Scientist: The site on this peptidase inhibitor family I36 protein from Nocardiopsis dassonvillei is chemically mixed. Strands present tyrosines, a tryptophan, threonines and a histidine, while arginines and exposed loop backbone sit close by. How does one small nanobody satisfy greasy rings, positive charges and backbone polar groups together?

Colleague: By giving each patch a suitable partner, and substitutions show which partners matter. Every structure and outcome we discuss is a model's prediction; none is a laboratory measurement.

Scientist: Here are the two chains, numbered sequentially from the first residue shown rather than by an antibody scheme.
Target: MNVRRLAVAGGAALILGSGFASPAAAEPVTTAAVSGTFYVYQHDDARGGWATFTANDRNFATNYWNTGGTVDNGTSSVRNHTNRHATLYQHAAPRAGANCGGDTYHSNANSVDNDLSNNGFDNKASCIVFV
Starting nanobody, the first parent: EVQLLESGGGLVQPGGSLRLSCAASGRITSVIWMAWFRQAPGKERELVSEISFTGSTNYADSVKGRFTISRDNSKNTLYLQMNSLKPEDTAVYYCNAMLDEYDDNKEYWGQGTLVTVSS

Co-folded model of the target and the binder:
Amino acid sequence: MNVRRLAVAGGAALILGSGFASPAAAEPVTTAAVSGTFYVYQHDDARGGWATFTANDRNFATNYWNTGGTVDNGTSSVRNHTNRHATLYQHAAPRAGANCGGDTYHSNANSVDNDLSNNGFDNKASCIVFV
Amino acid sequence: EVQLLESGGGLVQPGGSLRLSCAASGRITSVIWMAWFRQAPGKERELVSEISFTGSTNYADSVKGRFTISRDNSKNTLYLQMNSLKPEDTAVYYCNAMLDEYDDNKEYWGQGTLVTVSS
Repeated sequence: MNVRRLAVAGGAALILGSGFASPAAAEPVTTAAVSGTFYVYQHDDARGGWATFTANDRNFATNYWNTGGTVDNGTSSVRNHTNRHATLYQHAAPRAGANCGGDTYHSNANSVDNDLSNNGFDNKASCIVFV
Repeated sequence: EVQLLESGGGLVQPGGSLRLSCAASGRITSVIWMAWFRQAPGKERELVSEISFTGSTNYADSVKGRFTISRDNSKNTLYLQMNSLKPEDTAVYYCNAMLDEYDDNKEYWGQGTLVTVSS
């Protein structure tokens, strides 16, 4: 049920964002929807379940594939259909106002990566921040 | 197997309009997204506009307010209405779609249609 305004902020992750409000997200520009859509996929080559992001999301544990199950630690390929660069983080923010952490993967605007294992980032993503 | 065929490209004067069409043939399943990309000579391919599975649309900043993406579900056809064209819009325009086949999502690209905006 990621389409409700109360559970979703501008097409961003549902579920209150787990109450997380990062200092980086305290600047409203990055919490507003970006132009475009960032797609994550469960398997290489955009296979398997998929999910979308249109704004920063600091905790993927509350995001779900279209096929069910959490997106957290499950992303193997991506499509950045936005004009913004994005950083995927290995670790979600541990609390509201905190930054995401761990290893990072940088996704250029308008880019494709069919296999995150080539960057050592397969099944690691827990957070996205548009830059 | 799905095939995407673009049409509607051509030569147009600055300030003019064109309407691109992308006809999809074959068995169409659930759509994750359909999109228009373009590639100008010497530049990287860029997203122009897309329609997501919810029907939401988005646009590159450079075309917002001038281009309109739409879809005719009864004909499996994607359109791009391009108004107020500028020389910087000159590019090959590609139709692109990602179809949701459960665990076997598939991406399709058309062969492209050339748009030239010049006096």

Colleague: In the starting model, binder I32, W33 and F53 pack against target Y39, W50 and H81. Binder E50 hydrogen-bonds to target T37, Y39 and H81, and D100 to W50 and N66. D104 and E107 form salt bridges with target R47 and R79. N105 bonds to the backbone of A46 and G48, and N58 packs on G36.

Scientist: First step: E to I at position 50 in CDR2, with D to Y at position 104 in CDR3?

Colleague: Computed binding goes down, so the parent stays. E50 has its three hydrogen bonds and D104 its salt bridge with target R47; the variant's placement is too uncertain to assign new contacts. Both substitutions remove a negative charge, a likely cost here, though the pair can't be split.

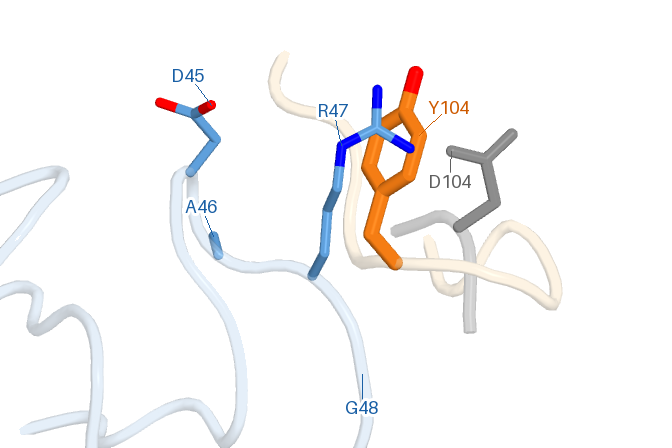
Binder D104 in gray and its replacement Y104 in orange, laid onto the earlier design's pose, with target residues D45, A46, R47 and G48 in blue. Only one of the repeated predictions is pictured each time, with dashes for its possible hydrogen bonds; the text follows the consensus of the predictions, so the two can differ.

Scientist: Next, N to G at position 58 in CDR2 and E to A at position 107 in CDR3?

Colleague: Down again, and the parent is unchanged. N58 packs on target G36 and E107 pairs with target R79. Glycine has no side chain and alanine no charge, so both partners probably lose something, but the model gives no dependable pose to confirm it.

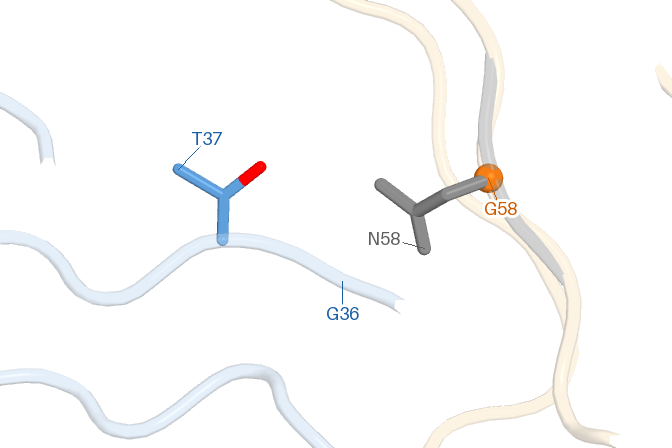
N58G on the binder, laid onto the earlier design's pose, beside target G36 and T37.

Scientist: What about two CDR3 substitutions, N to R at position 96 and D to S at position 100?

Colleague: Computed binding drops, and the parent holds. N96 only grazes target H81, whereas D100 hydrogen-bonds to target W50 and N66. Serine is shorter and uncharged, which may weaken that link, but R96 could equally be at fault. The new contacts are unresolved.

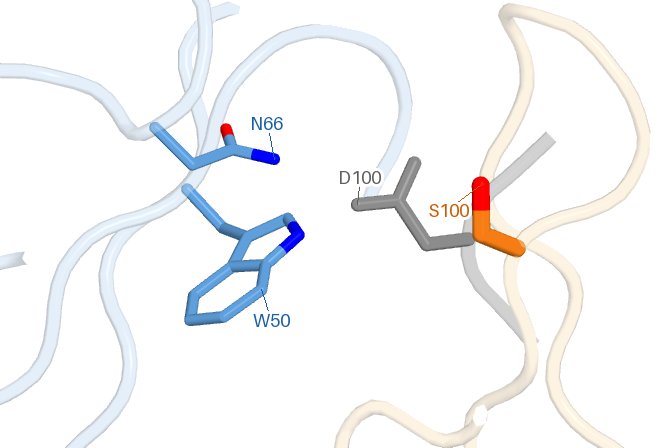
D100S on the binder, with target W50 and N66.

Scientist: Position 107 by itself, then: E to W?

Colleague: That lowers computed binding too, and the parent stays. This substitution stands alone, so the loss belongs to it. E107 has a salt bridge with target R79; tryptophan offers a large ring but no negative charge, and the missing charge is the likeliest reason. Where the ring would settle is unclear.

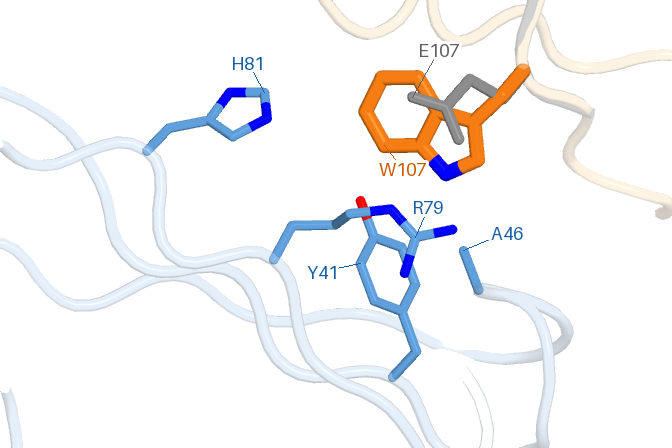
E107W on the binder, laid onto the earlier design's pose, near target Y41, A46, R79 and H81.

Scientist: And a single, conservative one: E to D at position 50?

Colleague: Computed binding goes down here as well, with no change of parent. The charge survives, but aspartate is one carbon shorter. E50 reaches target T37, Y39 and H81, so reach probably matters, although the variant's own contacts can't be read with confidence.

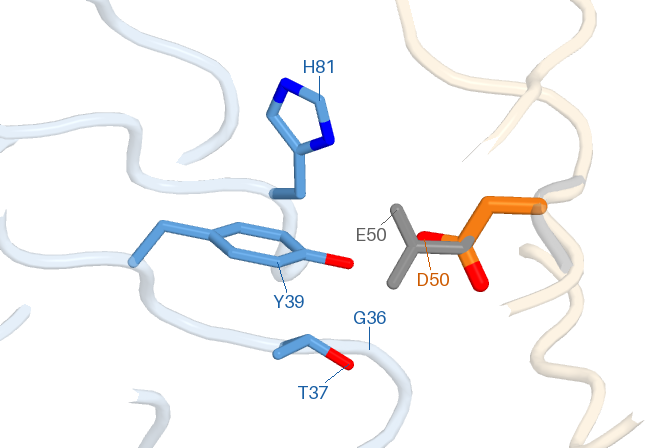
E50D on the binder, laid onto the earlier design's pose, with target G36, T37, Y39 and H81.

Scientist: N to S at position 58 together with E to Q at position 107?

Colleague: The prediction is worse, so the parent remains. Q107 keeps nearly the size of glutamate but not the charge that pairs with target R79, which fits a need for charge there. S58 is also smaller than the asparagine packed on target G36, so blame stays shared, and no reliable pose separates them.

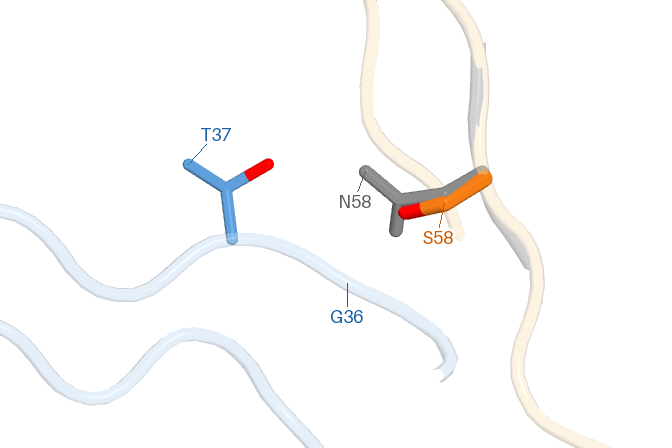
N58S on the binder, laid onto the earlier design's pose, beside target G36 and T37.

Scientist: S to R at position 30 in CDR1, with D to A at position 100?

Colleague: Computed binding goes up by a large margin, and this double variant becomes the new parent. The contacts don't explain it: D100 loses its hydrogen bonds to target W50 and N66, A100 merely brushes W50, and R30 shows no lasting contact. Neither substitution can be credited alone.

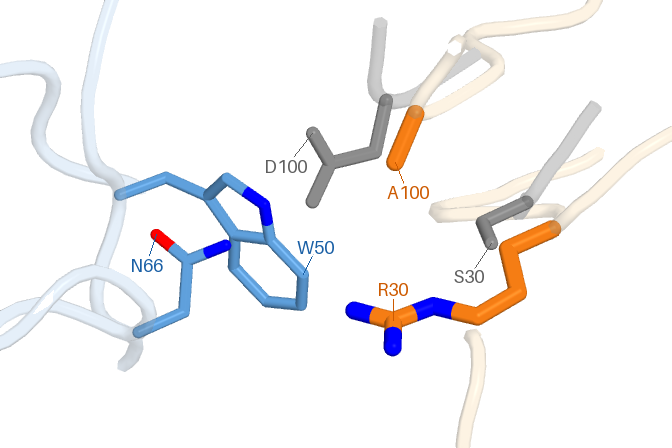
D100A and S30R on the binder, with target W50 and N66.

Scientist: On that parent, E to D at position 50 plus F to I at position 53, both in CDR2?

Colleague: Down, and the parent stands. D50 still packs on target H81 but loses its hydrogen bonds to Y39 and H81, while I53 loses F53's packing on W50 and T52. W33 gains a hydrogen bond to target Y41, and N58 trades its bond to S35 for packing on H81 and T82. Those gains apparently don't compensate for a shorter acid and a missing aromatic ring.

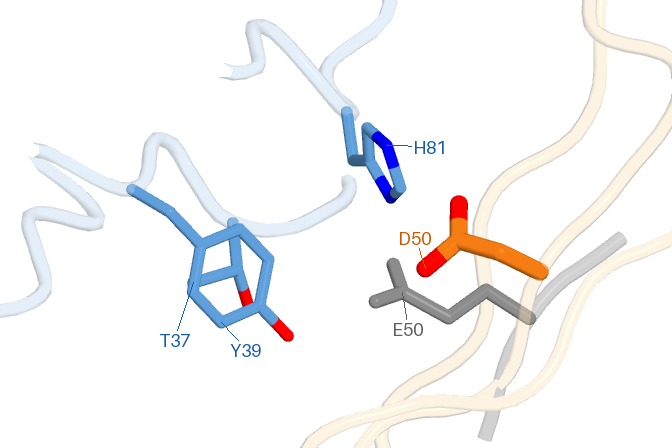
E50D on the binder, with target T37, Y39 and H81.

Scientist: L to I at position 99 in CDR3 looks almost neutral. Is it?

Colleague: No, computed binding falls sharply, and the parent is kept. L99 has no steady target contact, so the interface offers no direct explanation. Isoleucine's different shape might disturb the loop, but that is only a possibility, as the variant's pose is uncertain.

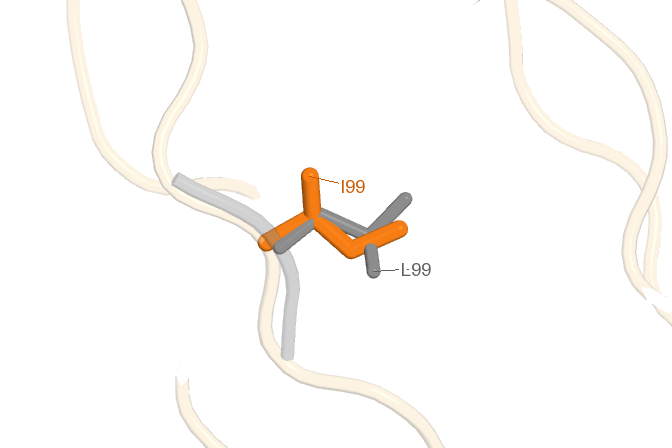
L99I on the binder, where no target residue lies close enough to be drawn.

Scientist: N to S at position 58 and D to W at position 104?

Colleague: A large drop, leaving the parent in place. In this parent, N58 hydrogen-bonds to target S35 and the backbone of H81, and packs on G36. D104 packs on target R47 and bonds to the backbone of G48. Tryptophan is bulky and uncharged, a poor expected match for an arginine, but S58 may contribute, and neither new residue is placed confidently.

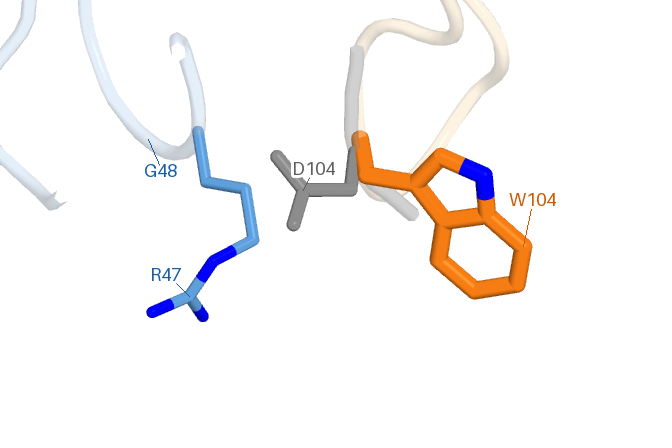
D104W on the binder, laid onto the earlier design's pose, with target R47 and G48.

Scientist: W to Y at position 33 in CDR1, alone?

Colleague: Computed binding goes up, making this the new parent. W33 packs on target Y39, R79 and H81; Y33 keeps the packing on Y39 and H81 and hydrogen-bonds to R79. Tyrosine plausibly helps by combining an aromatic ring with a polar group.

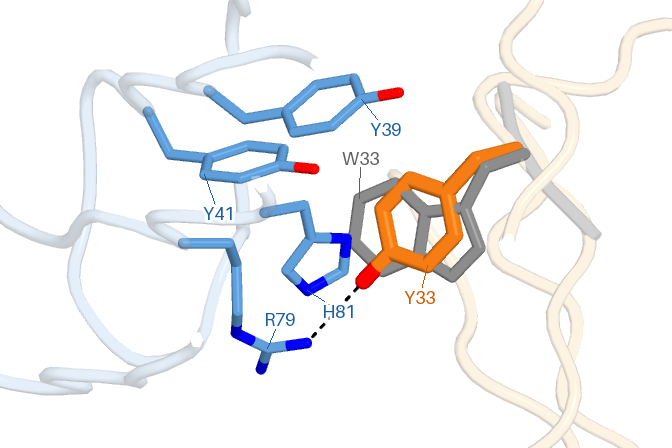
W33Y on the binder, with target Y39, Y41, R79 and H81.

Scientist: R to K at position 30 with D to I at position 104?

Colleague: It goes down, so Y33 and R30 stay in the parent. K30 still packs on target W50, as R30 now does. I104 loses the packing on R47 and the bond to G48's backbone. Swapping an acid for a greasy side chain is the likelier cause, though the pair doesn't prove it.

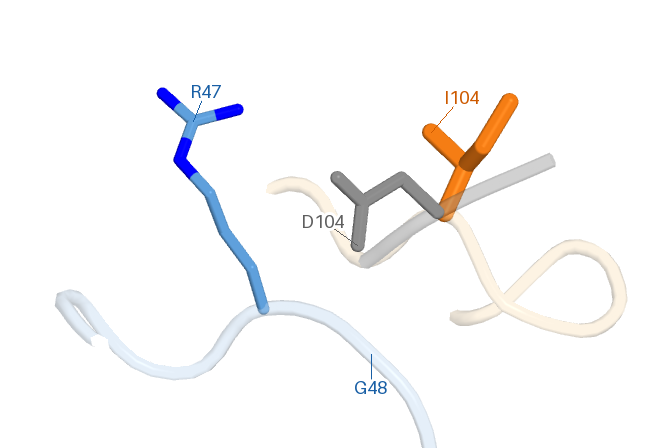
D104I on the binder, with target R47 and G48.

Scientist: E to H at position 50, by itself?

Colleague: Much worse in the prediction, and the parent is unchanged. H50 still packs on target Y39 and H81 and bonds to Y39, but the hydrogen bond to H81 disappears. F53 also stops packing on T52. Losing the negative charge probably hurts beside a histidine.

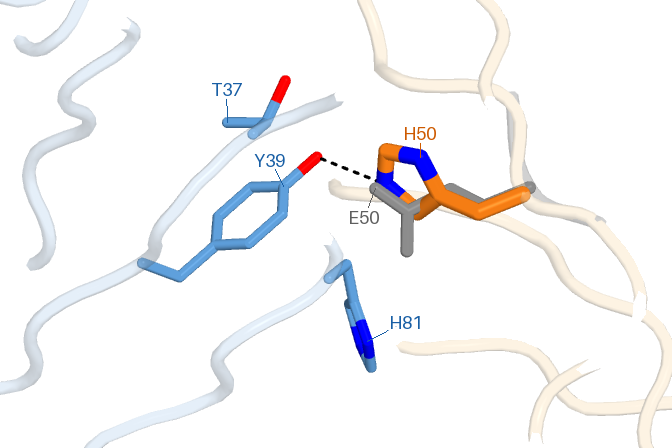
E50H, with the old binder laid onto the new pose, and target T37, Y39 and H81.

Scientist: Two in CDR1: R to P at position 30 and Y to I at position 33?

Colleague: Computed binding falls a long way; the parent stays. R30 packs on target W50, and Y33 packs on Y39 and H81 while bonding to R79. Isoleucine has neither ring nor polar group, a plausible loss, but P30 may also matter, and the model settles on no clear arrangement.

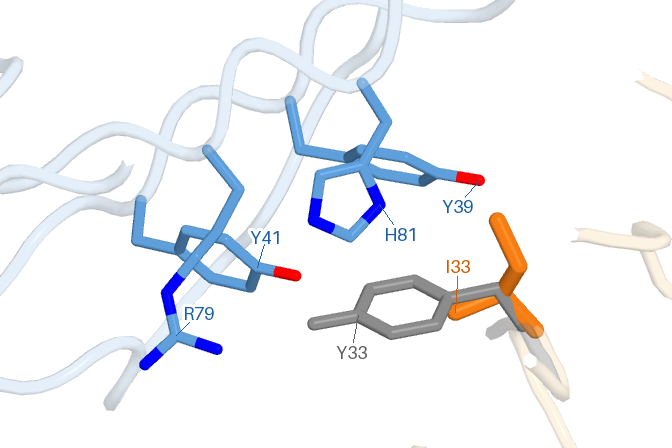
Y33I on the binder, laid onto the earlier design's pose, with target Y39, Y41, R79 and H81.

Scientist: A to D at position 100, and K to E at position 106, both in CDR3?

Colleague: Up, and the pair enters the new parent. D100 hydrogen-bonds to target W50 and N66 and packs on W50, where A100 hardly reached. K106 had no steady contact; E106 forms a salt bridge with target R47. N105's backbone also bonds to R47, while E50 loses its packing on Y39. Added negative charge near an arginine likely helps, but the two substitutions share the credit.

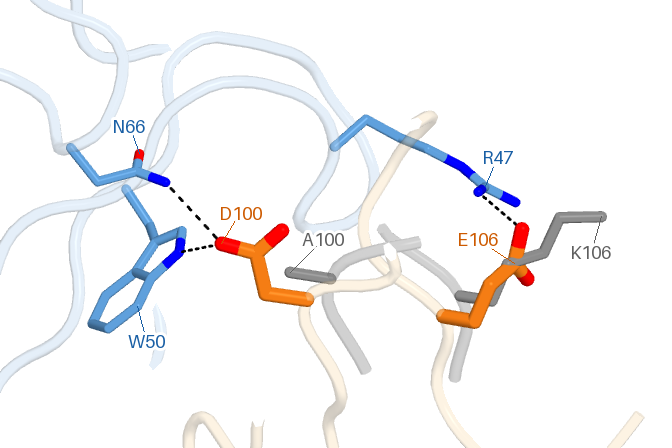
A100D and K106E on the binder, with target R47, W50 and N66.

Scientist: F to L at position 53 and D to S at position 100?

Colleague: Computed binding drops steeply, so the parent remains. L53 keeps W50 but loses T52; S100 keeps W50 but loses the hydrogen bond to N66. E106 and N105's backbone both let go of target R47. The smaller, less polar replacements probably hold this surface less well, with no way to divide the loss.

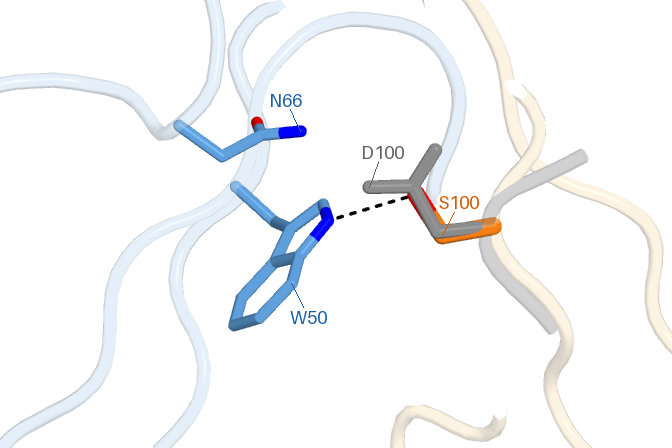
D100S, with the old binder laid onto the new pose, and target W50 and N66.

Scientist: S to D at position 52 in CDR2, with N to D at position 105 in CDR3?

Colleague: Far down, and the parent stands. S52 barely meets target T37 and Y39, but N105's side chain bonds to the backbone of A46 and G48, and its own backbone bonds to R47. Aspartate is close to asparagine in size, so the new charge is a likely problem. D52 adds another, and the pose is too uncertain to apportion blame.

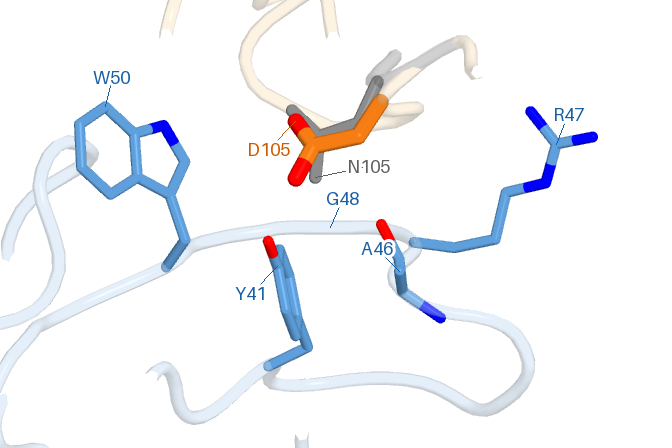
N105D on the binder, laid onto the earlier design's pose, with target Y41, A46, R47, G48 and W50.

Scientist: So which design comes out on top?

Colleague: The parent carrying R30, Y33 and E106, with D100 back as it was at the start. Its computed binding is far above the starting design's, and its predicted interface is confident.
Final nanobody: EVQLLESGGGLVQPGGSLRLSCAASGRITRVIYMAWFRQAPGKERELVSEISFTGSTNYADSVKGRFTISRDNSKNTLYLQMNSLKPEDTAVYYCNAMLDEYDDNEEYWGQGTLVTVSS

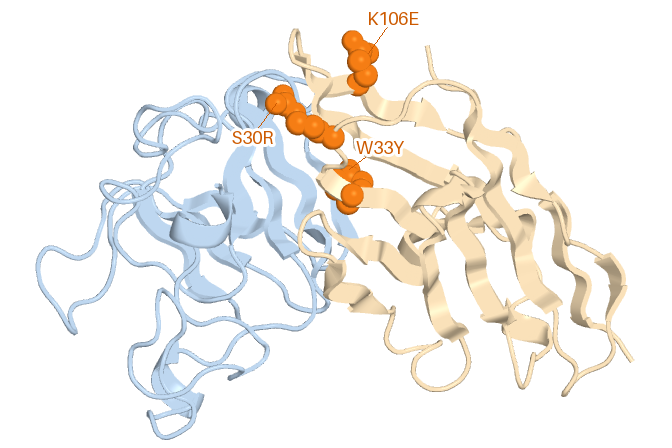
The whole final complex, with the target in pale blue, the binder in pale orange, and the side chains that differ from the start as orange spheres.

Scientist: What does this target want from a binder?

Colleague: The predictions favor glutamate at position 50: aspartate and histidine each do worse alone. At 107 they favor glutamate facing target R79; alanine, glutamine and tryptophan all accompany losses, and tryptophan does so alone. Keep an acid at 104 for target R47 and G48's backbone, since tyrosine, tryptophan and isoleucine all fare worse, though always in pairs.

At position 33, tyrosine beats tryptophan outright, joining a ring to a polar group for target Y39, H81 and R79. Phenylalanine at 53 suits W50 and T52, and asparagines at 58 and 105 suit the polar edges, but those lessons rest on paired substitutions. So does E106, which reaches R47.

Position 100 needs caution: aspartate serves the final design, yet alanine came in with a large gain beside R30. Avoid trimming E50, stripping acids that face the arginines, or assuming that a residue without target contact, such as L99, is free to change.